The starting design is a nanobody modelled against the strands and adjoining loops of the mRNA interferase HigB from Cytophagales.

Target sequence: MPKHLVTQNVTKCLLIRYILCNFIAYCISMRIISTSRIIEFYTKHANSKTGLQLFISRIKALKITNLNELRNVANSVDVIGNNRVIFNIQGNNYRLIAVVLVANQTVYIRWIGTHAEYDKINANTI

Starting nanobody: QVQLVESGGGMVQPGGSLRLSCAASGFTFSDAHMSWVRRAPGKGPEWVSVILQDEGLTSYADSVEGRFTISRDNAKNTLYLQMNSLKPEDTALYYCARVNDARYSNSNAYWGQGTQVTVSS

Structure prediction before any mutation:
Amino acid sequence: MPKHLVTQNVTKCLLIRYILCNFIAYCISMRIISTSRIIEFYTKHANSKTGLQLFISRIKALKITNLNELRNVANSVDVIGNNRVIFNIQGNNYRLIAVVLVANQTVYIRWIGTHAEYDKINANTI
Amino acid sequence: QVQLVESGGGMVQPGGSLRLSCAASGFTFSDAHMSWVRRAPGKGPEWVSVILQDEGLTSYADSVEGRFTISRDNAKNTLYLQMNSLKPEDTALYYCARVNDARYSNSNAYWGQGTQVTVSS
Repeated sequence: MPKHLVTQNVTKCLLIRYILCNFIAYCISMRIISTSRIIEFYTKHANSKTGLQLFISRIKALKITNLNELRNVANSVDVIGNNRVIFNIQGNNYRLIAVVLVANQTVYIRWIGTHAEYDKINANTI
Repeated sequence: QVQLVESGGGMVQPGGSLRLSCAASGFTFSDAHMSWVRRAPGKGPEWVSVILQDEGLTSYADSVEGRFTISRDNAKNTLYLQMNSLKPEDTALYYCARVNDARYSNSNAYWGQGTQVTVSS
């Protein structure tokens, strides 16, 4: 599905019913590169499992057109430069750093760790 | 000013290979996520591949995964796309793109002028 169908073409697609069946194609969920990184982490940190599983579900359900919309719908994120987002997982016990490229509908996992480990890394470069 | 100059396109037979290059200037290349986008005749733009700023993570469109490899050389300010096992449906104008910081810009990525790839018998 071409990306230019996402916002400007919605009205035109609503005018033709058989083209409306193609709406399902542009509602494709956000991809996570990679969920295996998340699974590896919560396998070793059992207390993070519920929070990280919820994170996966919430990311895949996101319907945003730009990164600023993420700030408006979540109060446990910190959006920093170069499309990087810091998520609080399981309260403040864990942090997850991702690059979120809305145009590609993809979230790239850069780092997951405890709050204490977060204080020792550079979120802008990891 | 940002400049992106693509090169390495050409004509090739199905199954062949090409390596595209993109010379970047006017910004700190090592701070930017970079992308390849293509536009086939009569079609809108299709993203092909993305590489993050530190050569860390890459991703590919389903149609090219396993055949194309994105890479970058931050010391040379250059982005690459190695294209193997080319198919006629890979025929397109290929653009190098810098991903904008979405906090400060409503615009899409900056694009170069493109380099033509034609795959035909």

Every structure here, and every effect judged from it, is computed rather than measured. Numbering runs sequentially along each chain, not by an antibody scheme.

All three binder CDRs converge on the target's N82–N83 loop, hydrogen bonding to it through D31, H33, Q53, N100, D101 and A102. In CDR2, V50, L52, L57 and S59 gather around target Y108, while D54 forms a salt bridge with target R110. In CDR3, R103 lies along target V79, I80 and G81. This design is the first lead, and each mutant is built on the current lead.

The first mutant, H33S+Q53S, shortens two side chains. Binder H33 bonds to the backbone of target N82 and rests against target V99, while Q53 bonds to target N82 and R84. With these edits, predicted binding comes out far weaker than for the current lead. No reliable pose emerges. Serine may be too short to hold the loop, though the two effects cannot be separated here.

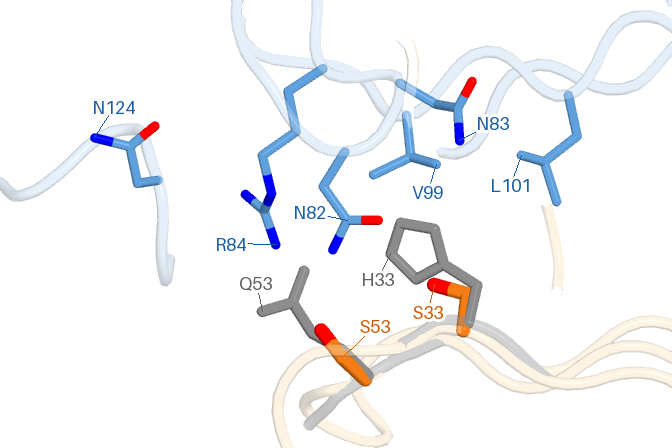
H33S+Q53S on the earlier pose near target N82, R84 and V99, with old side chains gray, new ones orange and target residues blue. Only one of the repeated predictions is pictured each time, with dashes for its possible hydrogen bonds; the text counts only contacts that most of the models share.

Q53Y+D101N alters binder Q53, the partner of target N82 and R84, and binder D101, which bonds to the target N82 backbone. What follows for predicted binding is severe impairment. The nanobody cannot be placed with confidence, so it is unclear whether the added ring or the lost charge matters more.

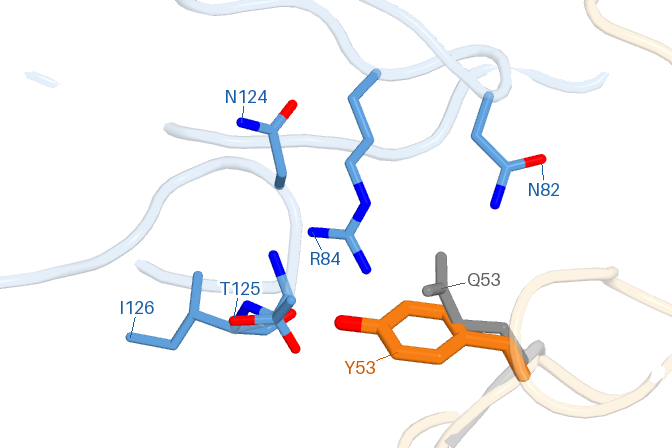
Q53Y on the earlier pose, near target N82, R84 and N124.

V99I adds one carbon to a CDR3 valine that only grazes target N83 and L101. With this edit, affinity is expected to increase greatly, and the mutant becomes the current lead. Binder I99 now packs against target L101. The longer hydrophobic side chain probably fills a small gap while keeping valine's branched shape.

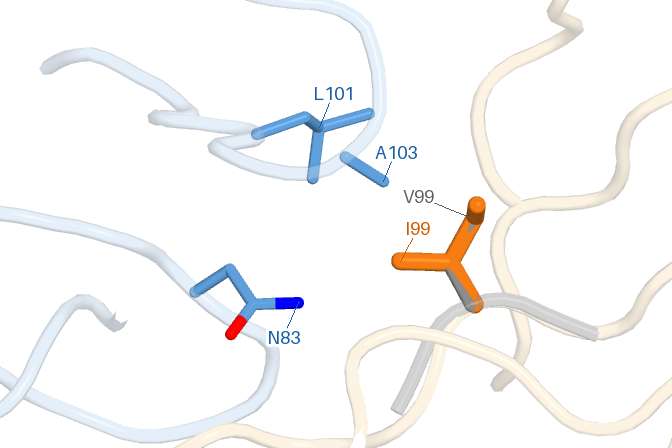
V99I on the new pose, beside target N83, L101 and A103.

S59R+R103Y replaces a serine that hydrogen bonds to target Y108 and an arginine lying on target I80 and G81. Modelled binding comes out far weaker than for the current lead. There is no dependable pose to inspect, but a long, positive side chain may fit poorly where the small serine sits.

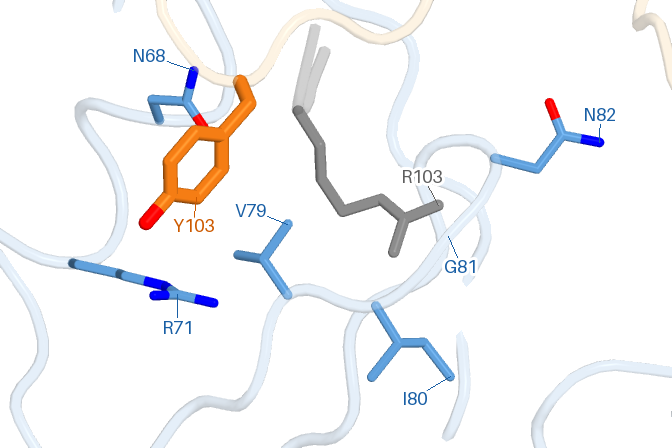
R103Y on the earlier pose, near target V79, I80 and G81.

A102G removes the methyl group from a CDR3 residue that touches target L67 and bonds through its backbone to target N68 and N83. The predicted result is essentially no net effect, and the edit is set aside. Glycine keeps only the bond to target N83, while binder R103 slides from target G81 toward V79. The loop seems able to compensate by resettling.

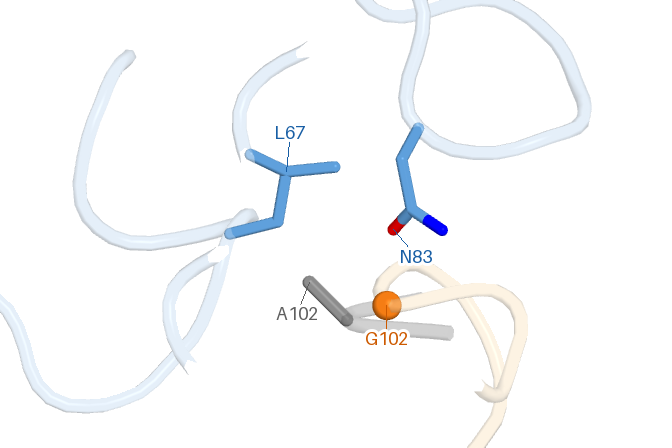
A102G beside target L67 and N83.

Q53S+E55D+L57E reworks CDR2, where Q53 now bonds only to target N82, E55 has no stable partner, and L57 leans on target Y108 and R110. Given these edits, affinity is predicted to increase, and all three are carried forward. Binder S53 still reaches target N82, D55 and E57 both form salt bridges with target R110, and D54 gains one with target R84. Matching acids to these arginines is the likely benefit, although no single edit can be credited.

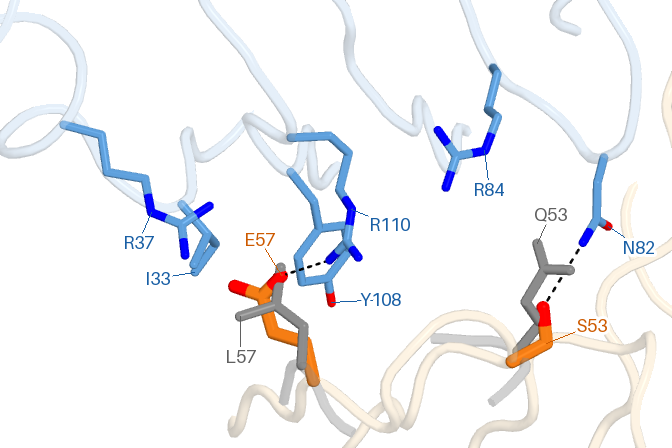
L57E and Q53S with target N82, R84, Y108 and R110.

H33S+S107A+N108F changes the histidine on target N82 and V99, a serine with no lasting contact, and an asparagine that bonds to the target T65 backbone and touches target N66 and A103. Computed binding comes out far weaker than for the current lead. Binder A107 and F108 both meet target A103, but S33 holds nothing steadily and D31 loses its bond to target N82. The new packing apparently cannot make up for the lost hydrogen bonds.

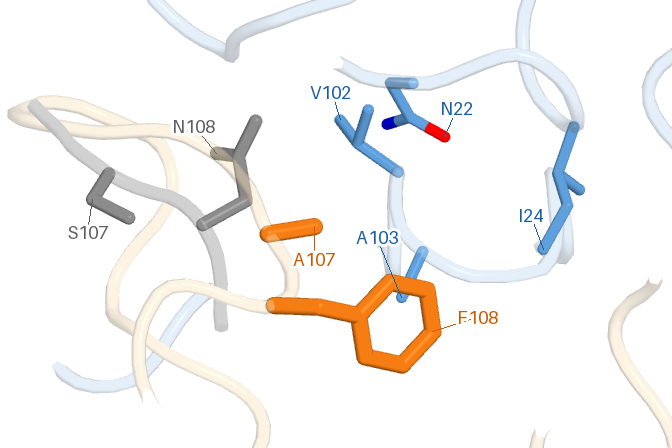
N108F and S107A on the new pose, near target V102 and A103.

I99R puts a charge in place of the binder isoleucine, which in the present pose lightly brushes target N83, L101, A103 and N104. The expected consequence is a large impairment of binding. No trustworthy pose is found. Arginine is probably too long and too polar for the space beside target L101.

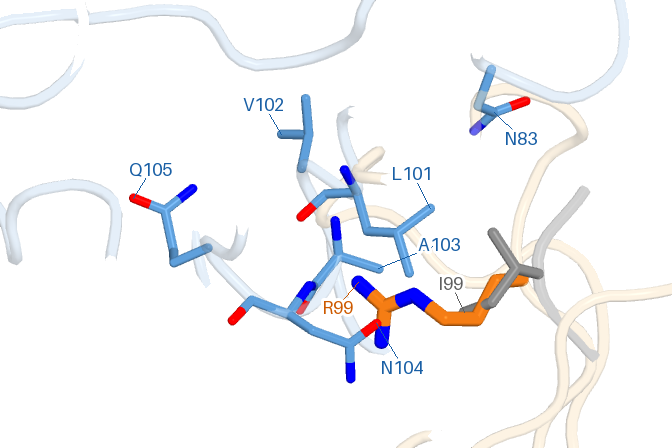
I99R on the earlier pose, among target N83, L101, A103 and N104.

D101W exchanges the CDR3 aspartate that bonds to the target N82 backbone for tryptophan. In this case, affinity is predicted to decrease sharply. The complex has no well-defined arrangement. A plausible reading is that the bulky ring both removes a hydrogen bond acceptor and crowds the target loop.

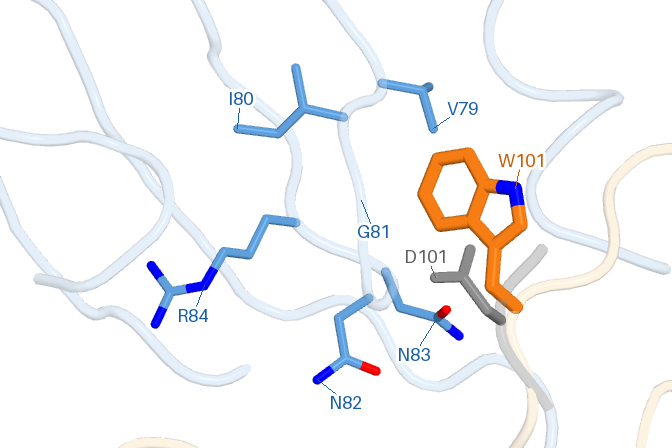
D101W on the earlier pose, near target G81, N82 and N83.

L52I+S105Y alters a CDR2 leucine resting on target Y108 and a CDR3 serine that just skims target N68. With the pair, predicted binding comes out far weaker than for the current lead. Binder I52 still meets target Y108, Y105 finds no steady partner, and E57 gains a salt bridge with target R37 as the pose shifts. These contacts do not explain the loss.

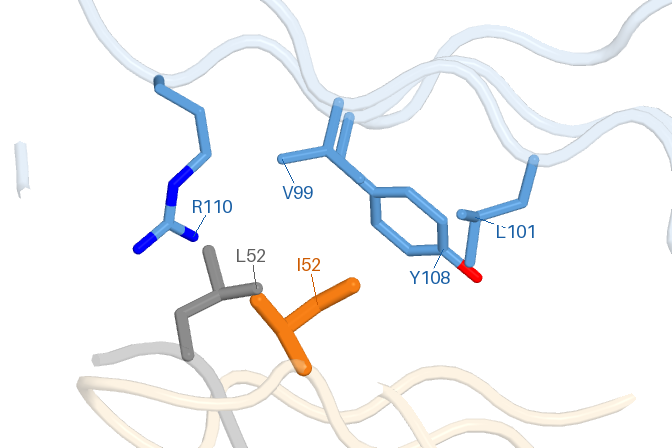
L52I with target V99, L101, Y108 and R110.

N108Y enlarges the CDR3 asparagine that bonds to the target T65 backbone and touches target N66 and A103. What follows for modelled binding is enhancement, and this mutant becomes the current lead. The tyrosine keeps that hydrogen bond and packs against target C21, V102 and A103. It likely suits the site because it offers a broad nonpolar face along with a hydrogen bond donor.

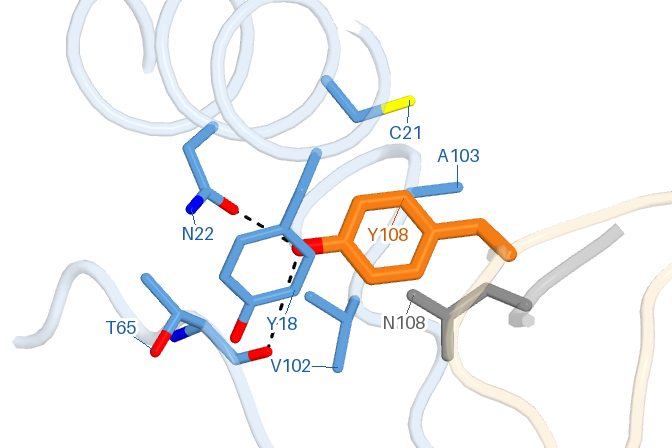
N108Y on the new pose, with target C21, T65, V102 and A103.

H33F+Y108L makes two binder residues nonpolar. Besides packing, the histidine bonds to the target backbone at N82 and the tyrosine at T65. After these edits, affinity is expected to decrease. Binder F33 packs against target N82, V99 and L101, and L108 keeps the tyrosine's packing partners, but both bonds vanish, as does the one from binder S53 to target N82. Packing alone seems insufficient at one or both positions.

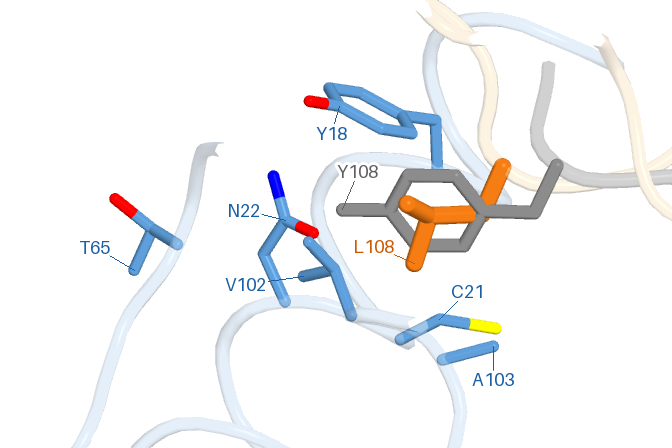
Binder Y108L with target C21, T65, V102 and A103.

R103N shortens the CDR3 arginine that stretches over target V79 and I80. Predicted binding comes out far weaker than for the current lead. The asparagine touches target L67 instead, and bonds from binder A102 to target N83 and from binder Y108 to target T65 are lost. Arginine's long side chain may serve as a packing surface that positions the rest of CDR3.

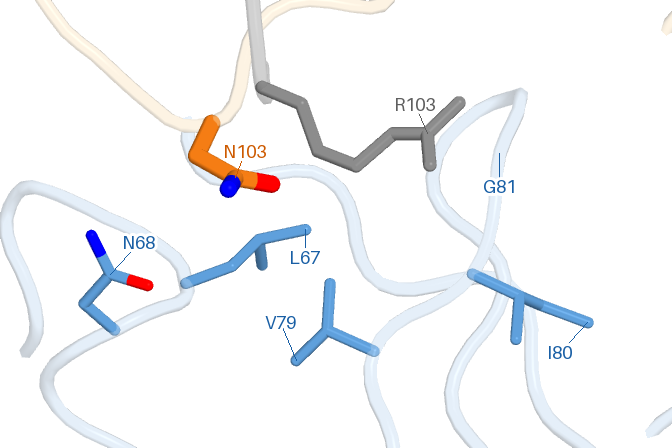
R103N near target L67, V79 and I80.

S59A removes the hydroxyl from the serine that bonds to and packs against target Y108. The computed effect on binding is severe impairment. Alanine keeps the packing but not the bond, and the shifted pose adds a link from binder S35 to target N104. Since the edit stands alone, the hydroxyl at position 59 appears to be an important anchor.

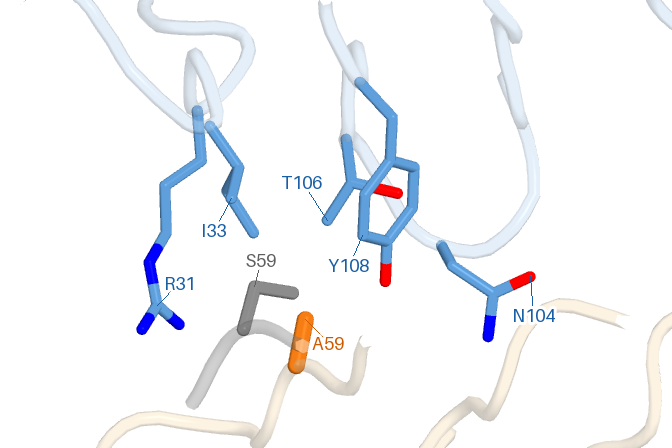
S59A near target R31, I33, N104 and Y108.

S53Q+A102G restores glutamine where serine bonds to target N82, and trims the alanine that touches target L67 and bonds to target N83. With both in place, affinity is predicted to increase, and both join the current lead. Binder Q53 bonds to target N82 and R84, although D54 loses its bridge to the latter. The backbones of binder G102 and R103 gain bonds to target L67 and N68, respectively. Glycine may let CDR3 approach this helix, but A102G alone is neutral in an earlier lead, so the gain may depend on glutamine or the intervening edits.

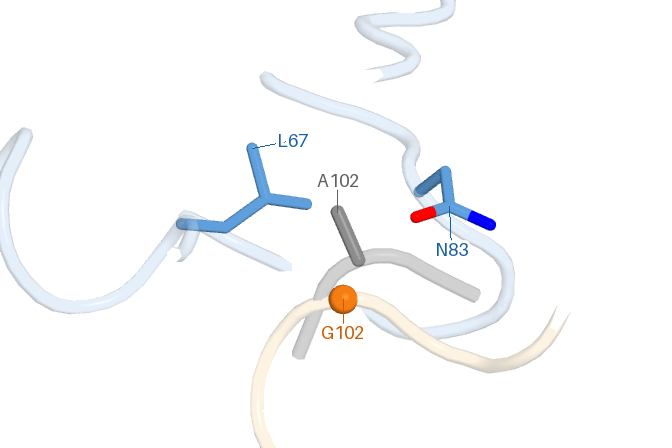
A102G with target L67 and N83.

D31Y+E57D+R103F touches every CDR. Binder D31 bonds through its backbone to target N82, E57 pairs with target R110, and R103 lies on target N68, V79 and I80. Modelled binding comes out weaker than for the current lead. The first two positions keep their interactions, while F103 packs against target L67, N68, R71 and V79 but leaves I80, and binder G102 loses its bond to target N83. A displaced CDR3 could be responsible, though the edits are not separated.

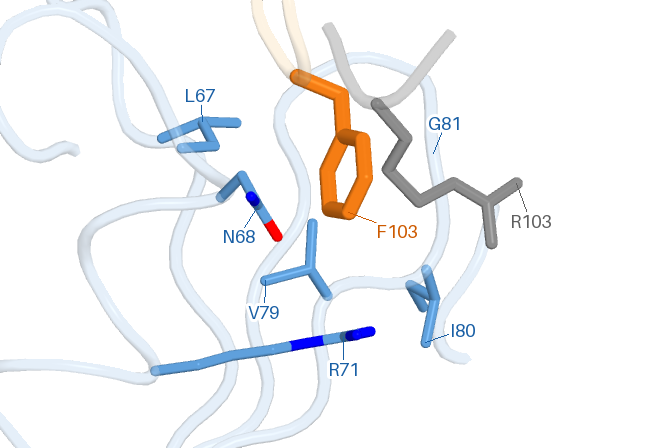
R103F among target L67, N68, R71, V79 and I80.

L52W+N100D+S107A changes a leucine packed against target V99, Y108 and R110, an asparagine whose backbone bonds to target N83, and a serine without a regular partner. What follows for predicted binding is heavy impairment. No convincing pose remains. Tryptophan may overfill the leucine's space, or the new charge may disturb CDR3.

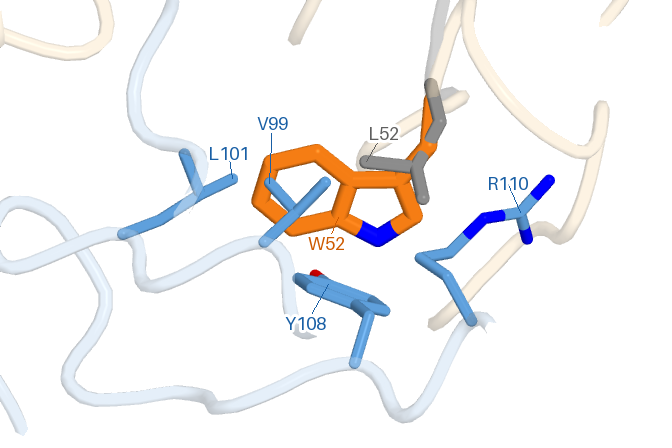
L52W on the earlier pose, near target V99, L101, Y108 and R110.

S59K+S107G replaces the serine bonded to target Y108 and the unengaged serine in CDR3. Under these edits, affinity is expected to decrease steeply. Binder K59 packs against target I33 and Y108, but forfeits the hydrogen bond and brings its positive charge close to target R31, which loses its bond to binder Y60. Binder G107 hardly reaches the target. Repulsion and the missing hydroxyl are likely contributors, in keeping with the other mutants at position 59.

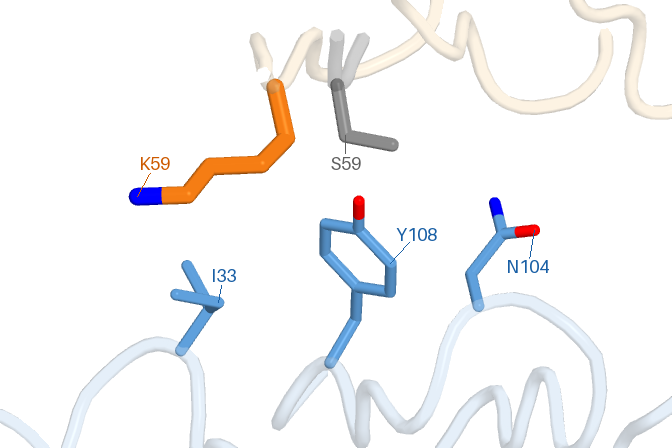
S59K near target I33, N104 and Y108.

The best design overall is the lead produced by S53Q+A102G. It differs from the start by E55D+L57E+V99I+A102G+N108Y, has a confidently modelled interface, and is predicted to bind far more strongly.

Final nanobody: QVQLVESGGGMVQPGGSLRLSCAASGFTFSDAHMSWVRRAPGKGPEWVSVILQDDGETSYADSVEGRFTISRDNAKNTLYLQMNSLKPEDTALYYCARINDGRYSNSYAYWGQGTQVTVSS

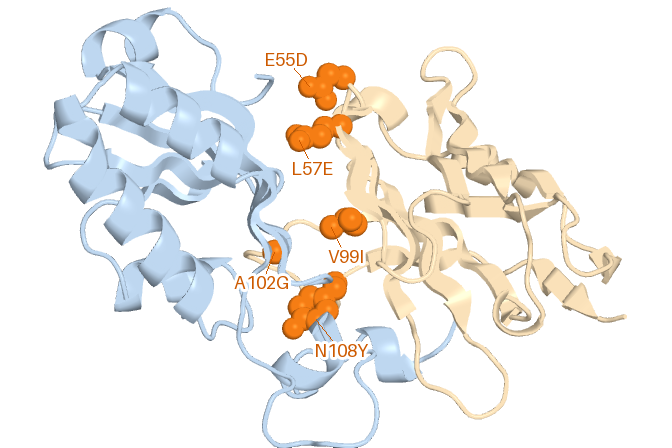
The whole final complex, with the target pale blue, the binder pale orange and side chains that differ from the start as orange spheres.

The predictions favor a binder that surrounds the target's N82–N83 loop with hydrogen bonds, using histidine at 33, aspartate at 101, glutamine at 53 (where serine can also serve), and the backbones of 31, 100 and 102. They favor acidic side chains at binder 55 and 57 facing target R110, and leucine at 52 and serine at 59 against target Y108. In CDR3, the preferred set is isoleucine at 99 beside target L101, a small residue at 102, arginine at 103 across target V79 and I80, and tyrosine at 108, where it both packs and bonds to the target backbone.

The clearest things to avoid, each shown by a single edit, are removing the hydroxyl at binder 59, placing arginine at 99 or tryptophan at 101, and shortening 103 to asparagine. Combined edits also argue, less directly, against replacing binder H33 or L52 and against positive charge at 59, near target R31. Added packing tends to be favored when the existing anchoring hydrogen bonds survive it.